The target is a hydrogenase maturation protease from Phycisphaerae, and the sequence used may cover just one domain of the protein.

Target sequence: MTPGDERGRTAILIVTGAHLAAETHDRPLAYALREQVLAACDAREMGLAPDDVIVCSDLWMMNHDDLRALPTICVGAPGVNALAAFLASRVPSVLAVEGVYVVQMQDEPTPVACCWGRDEGATAAAVEAFVLRHLEAFLDLVEGAG

Starting binder, an 82-residue minibinder with three helices: QRRERERRARRLIRSPEFRKFLREEEEFHRRFRREYRRALDENDGNPEAFEELREIEEEFEKEFRKLQEEFEELMDEFFRRR

The two are predicted to dock like this:
């Protein structure tokens, strides 16, 4: 592998809350999403290695601007995810099922999406809707940002 | 400046030190997910289960603070040398 290949390769962060309430649902859901993102990236021949799609905690994102410069998919409600709380009023919704769940997405300054609902089942539904309806558009943004 | 931050972030996440930290964090989350799920299953009106849930939460906060300190040391070392 050449240095140019590694320097040109992007990465995608999947962010969940470092909160006990998120441990039993949001974090497992994020690991499942990681596998779906990797499969989609592979099908698009984006050149990402498995290590380039990373599940990590929200608090690492809040204190470090460098990490927030990477394309990000945030999973979990504002009450259990600090990044989701930060994004709630800053990123437009691309899908909203009123009173149930929301999918947010935007390009600038970095591609970012957020998936969450009123409870654990609704958050899972938001992630499923994101994968089925918006993941390809998100990956288009990731490729365009690179 | 955003391009520079992105380049630094890519170097960081590919570093052996960051990957080791992520494995440690994953083990932390796996442990507490297991403990919390078990305690919730036992929380059917049992007063001792409520006390156990509180103890798990306290331990989670304490252990996460240690991870946070480790993370900040890793970040300081990585960016201070650049």

The site combines nonpolar target residues, including L20, I54, W60 and L67, with the acidic E23, D51, D52 and D66. Binder helix 1 runs past target T10, D66 and P109, helix 2 reaches from D51 across W60 to T24, and helix 3 passes from L20 to H64 and D66. All structures and effects described here are computed by structure prediction rather than measured, and real binding may differ. Each round makes changes to the binder and is compared with the working design, the best one up to that point.

Round 1 makes E6→A + L12→F + L22→Y + F60→Y, and the result is expected to be a stronger binder. In helix 2, Y22 keeps the leucine's contact with target I54, extends to V55 and W60, and hydrogen bonds to the V55 backbone. In helix 3, Y60 stays against target L20 and E23 and adds a hydrogen bond to E23, though it loses A18 and H19. In helix 1, A6 settles against target A69, while F12 gives up target L67. The tyrosines, each pairing a ring with a hydroxyl, plausibly suit these partly polar surfaces, but no change is tested alone. All four enter the working design.

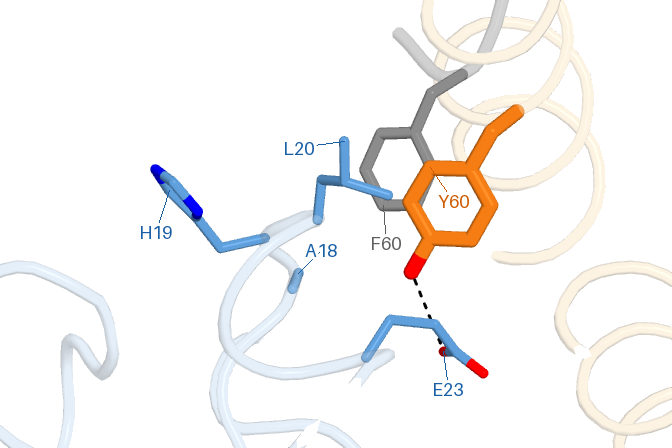
F60→Y beside target A18, H19, L20 and E23, with the old side chain in gray, the new one in orange and target residues in blue. Only one of the repeated predictions is pictured each time, with dashes for its possible hydrogen bonds; the text follows the consensus of the predictions, so the two can differ.

In round 2, A6→I + R14→Q + Q68→N + F71→Y is predicted to weaken binding. Binder R14 forms a salt bridge with target D52 and hydrogen bonds to the backbone of target R9 and T10, whereas the shorter, neutral Q14 manages only a hydrogen bond to D52. N68 largely withdraws from target L59 and W60. I6 and Y71 keep their predecessors' partners. Losing the arginine is a likely cause, though not an isolated one, and the set is dropped.

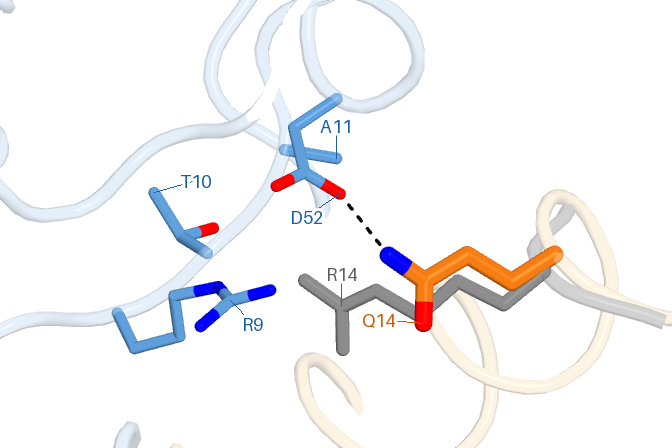
R14→Q with target R9, T10, A11 and D52.

Round 3 tries R7→E + R10→G, which leaves predicted affinity about the same. Binder position 7 has no stable contact beforehand and, as glutamate, only grazes target R7. Glycine at 10 gives up packing on target T10 and a hydrogen bond to the backbone of target R9, so these contacts appear dispensable. Neither change is kept.

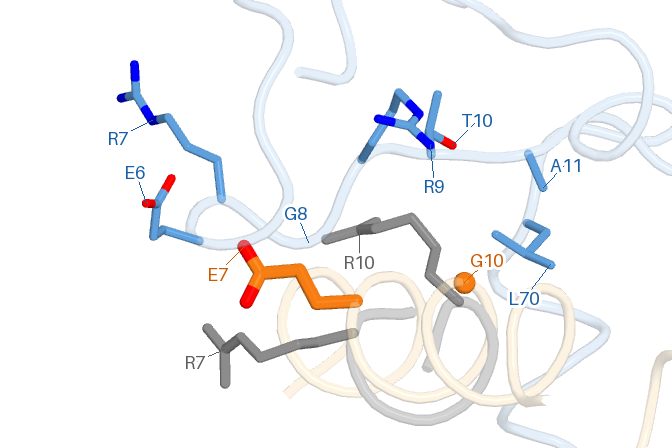
R7→E + R10→G near target R7, R9, T10 and L70.

With H29→Y + Y60→E in round 4, predicted affinity decreases. Y29, in helix 2, reproduces the histidine's contacts with target E23 and R27. E60, however, loses the ring's packing on target L20 and E23 and replaces a hydrogen bond to E23 with a nearby negative charge. Binder R33 also loses its salt bridge to E23. Repulsion and lost packing at position 60 are the likelier explanation, and the pair is discarded.

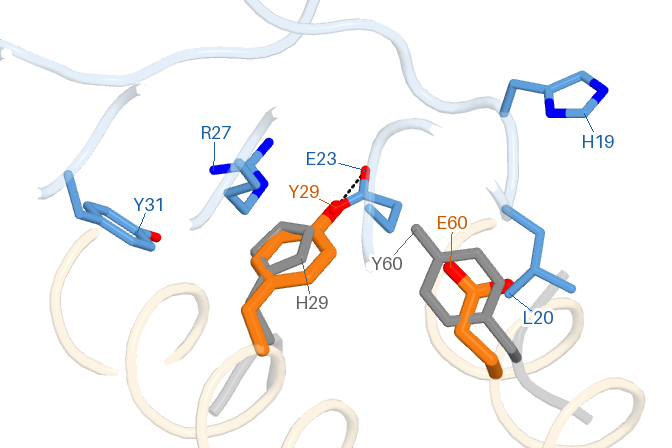
H29→Y + Y60→E with target H19, L20, E23, R27 and Y31.

Round 5 introduces E25→N + F64→L and is predicted to improve binding. N25, in helix 2, lies against target W60 as the glutamate did, but without its charge. L64, in helix 3, contacts target L59 as well as A18, and binder E26 gains a hydrogen bond to target Y31. Leucine may fit this nonpolar patch better than the bulkier ring, and shedding an acid may help against an acidic site, but the two effects cannot be separated. Both changes are carried forward.

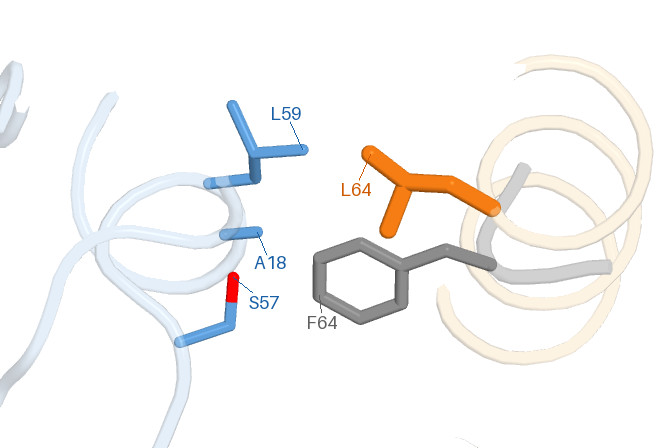
F64→L with target A18, S57 and L59.

The round 6 variant, R7→K + F12→T + Y36→V + L64→P, is expected to be a much weaker binder. Positions 7 and 12 have little contact with the target in either form, and V36 still meets target L20 and T24. P64 loses the packing on target A18 and L59. Because proline lacks a backbone NH and tends to kink helices, disruption of helix 3 is the most plausible cause. None of the changes is retained.

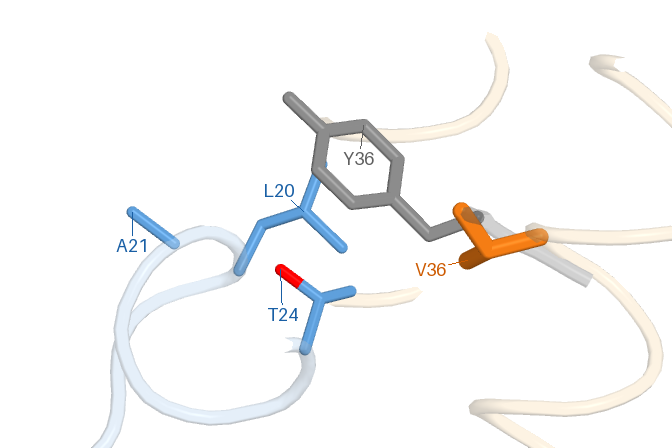
Y36→V with target L20, A21 and T24.

In round 7, R2→L + F71→L has little effect on predicted binding. Near the binder's N terminus, L2 trades a hydrogen bond to the backbone of target P109 for contact with A69, while still resting on P109. L71 covers target W60 as the phenylalanine did, suggesting that an aromatic ring is not required there. The working design stays as it is.

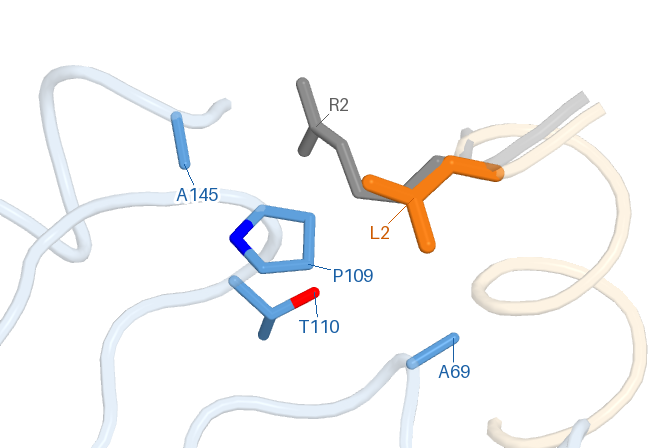
R2→L with target A69, P109, T110 and A145.

Round 8 tests Y36→H + M75→L, and predicted affinity holds roughly level. H36 only brushes target L20 and T24, and L75 keeps target H64 but loses L67. Binder R33 and R37 let go of target T24, while F32 gains contact with L20 and E23. The same shifts around T24 occur in round 6, which makes them an unlikely source of that large decline. The pair is not adopted.

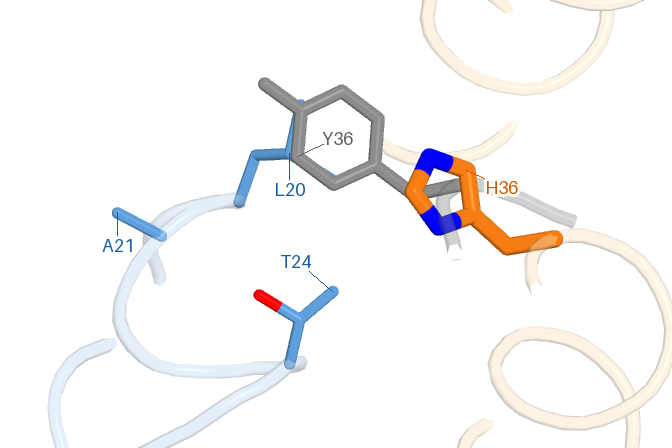
Y36→H with target L20, A21 and T24.

For R5→H + E57→D + Q68→N + F79→L, in round 9, binding is predicted to be essentially unchanged. H5 stays on target D65 and D66 and adds a hydrogen bond to D66. D57 and N68, though shorter, still reach target L20 and L59 respectively, while L79 retreats from D66. Gains and losses may cancel, or all may be small. The set is left out.

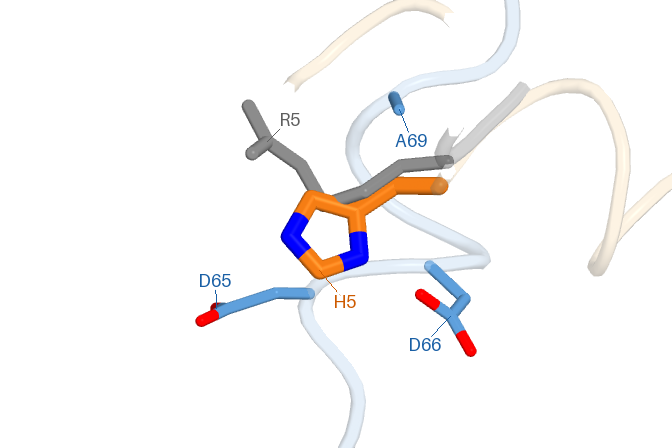
R5→H with target D65, D66 and A69.

Round 10 applies R5→H + Q68→N alone, again with no clear shift in predicted affinity, and neither is kept. H5 forms the same hydrogen bond to target D66, and N68 remains on target L59. The other two changes in round 9 therefore do not seem to have masked a benefit. Tolerance of N68 also points further toward R14→Q in round 2, although the working design has since changed.

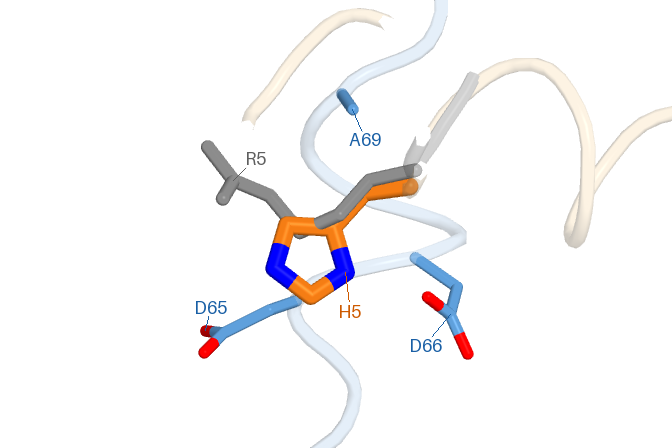
R5→H beside target D65, D66 and A69.

In round 11, R11→Y + F32→L + R37→I + L64→M is expected to bind about as well as the working design. Position 11 stays clear of the target, and position 32 only skims target L20. I37 cannot make the arginine's hydrogen bond to the backbone of target T24. M64 keeps target A18 but loses L59. Since methionine suits a helix, this supports backbone distortion, more than the loss of L59, as proline's problem in round 6. Nothing is carried forward.

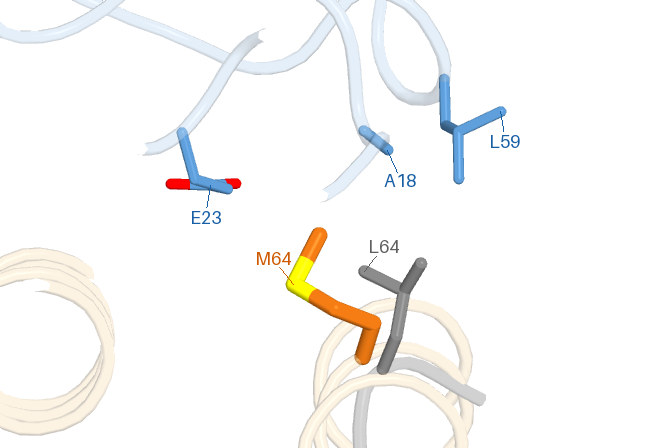
L64→M with target A18, E23 and L59.

Round 12 combines F71→L + M75→L, which is predicted neither to strengthen nor to weaken binding appreciably. L71 remains on target W60, and L75 retains target H64 while losing L67. This stretch of helix 3 seems to accept different nonpolar side chains, and the working design keeps F71 and M75.

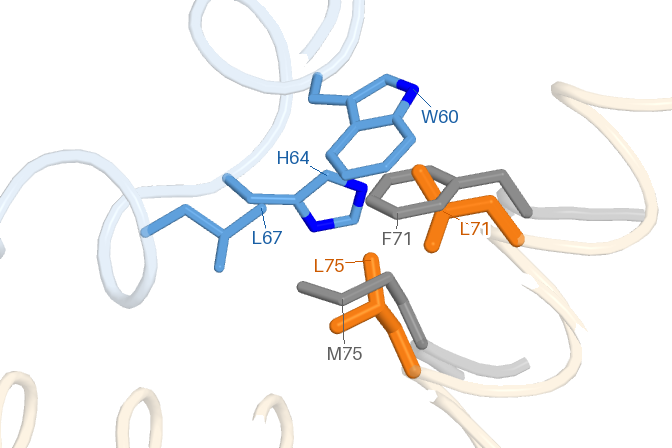
F71→L + M75→L with target W60, H64 and L67.

With R2→L + Q68→N in round 13, predicted affinity barely moves. L2 again lies against target A69 and P109 without the backbone hydrogen bond, and N68 preserves contact with target L59. Each behaves as it did with other partners, and neither is taken up.

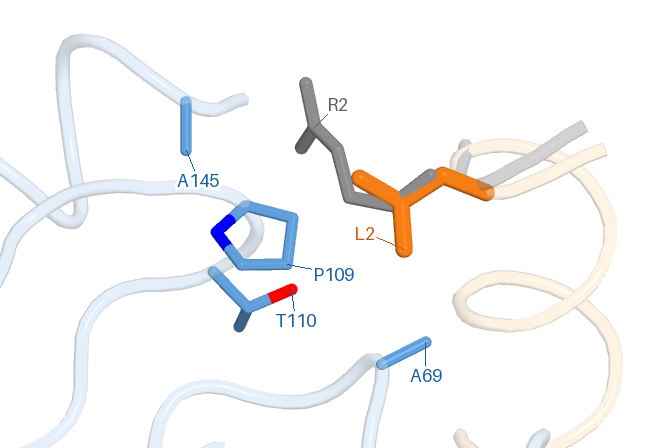
R2→L beside target A69, P109, T110 and A145.

Round 14 makes R2→H + R5→H, giving a design expected to bind comparably. H2 loses the hydrogen bond to target P109 but contacts A69, P109 and T110, and H5 again hydrogen bonds to target D66. Removing both arginines at no evident cost suggests that the start of helix 1 depends little on their charge. The changes are set aside.

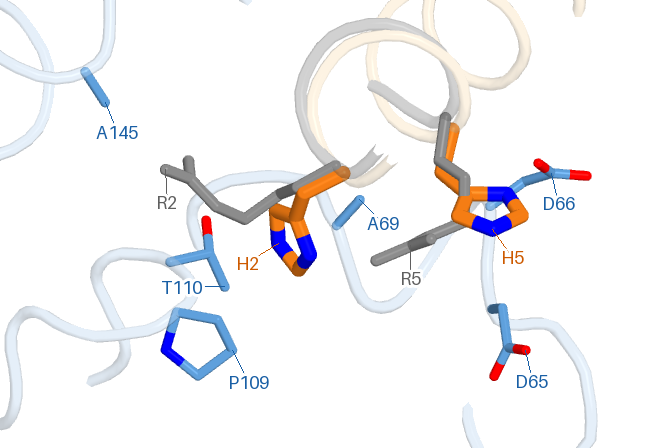
R2→H + R5→H with target D65, D66, A69, P109, T110 and A145.

In round 15, R14→D + F18→L + F28→N + Q68→W is predicted to impair binding severely. The binder can no longer be placed reliably, so only the former contacts can be interpreted. R14 pairs with target D52 and hydrogen bonds to the backbone of target E6, R9 and T10; an aspartate would instead bring negative charge toward D52. F18 covers target I54 and W60, F28 hardly reaches E23, and Q68 rests on L59, where tryptophan may be too large. The charge reversal fits the decline in round 2, but any of the four could contribute, and all are rejected.

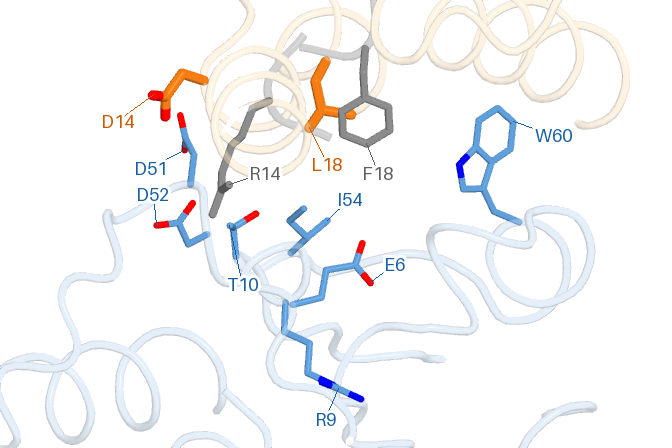
R14→D + F18→L with target E6, R9, T10, D51, D52, I54 and W60.

Round 16 tries Y22→F + F32→H, and predicted binding remains much the same. F22 loses the hydrogen bond to the backbone of target V55 but packs against I54 and W60, while H32 gives up a marginal contact with target L20. The ring at position 22 thus appears sufficient without its hydroxyl. Neither change is kept.

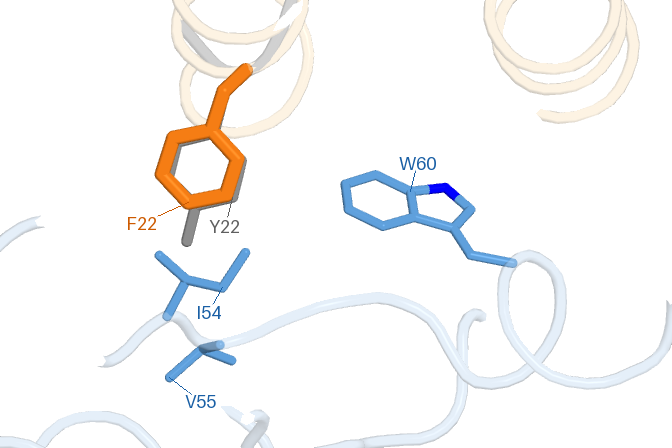
Y22→F with target I54, V55 and W60.

The best design overall is the one from round 5, which carries E6→A + L12→F + L22→Y + E25→N + F60→Y + F64→L. It is expected to be a stronger binder than the starting design, and its interface is modelled with confidence.

Final sequence: QRRERARRARRFIRSPEFRKFYRENEEFHRRFRREYRRALDENDGNPEAFEELREIEEEYEKELRKLQEEFEELMDEFFRRR

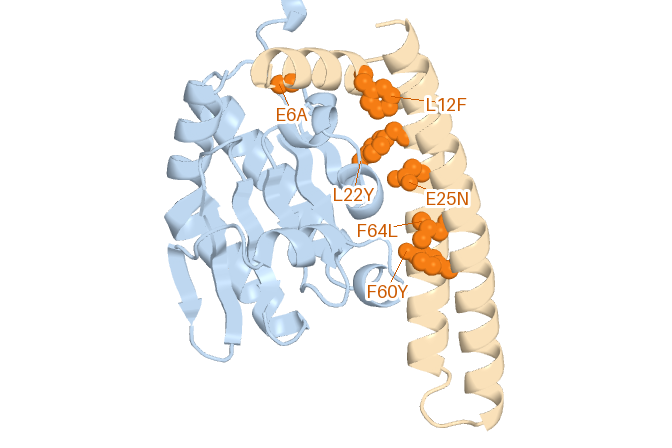
The whole final complex, with the target in pale blue, the binder in pale orange and the side chains that differ from the start as orange spheres.

The predictions favor a binder that covers the target's nonpolar center and complements the acids around it. Binder F18, F21, Y22, N25 and F71 surround target W60, with I13 and F18 on I54. Position 22 works with either tyrosine or phenylalanine, and position 71 with phenylalanine or leucine. Position 64 suits a helix-compatible aliphatic residue, leucine or methionine, against target A18. Among the polar contacts, the predictions favor arginine at 14, which pairs with target D52 and binds the nearby backbone, and tyrosine at 60, which packs on target L20 and hydrogen bonds to E23. These preferences are inferred from changes made in groups.

Binder R8 and R19 also form salt bridges with target D66 and D51, but are never varied. Positions 2, 5, 10, 36, 37 and 75 tolerate the replacements tried, without a predicted gain. The changes to avoid, on the predicted evidence, are loss of the arginine at 14, acids facing target D52 or E23, and proline within helix 3.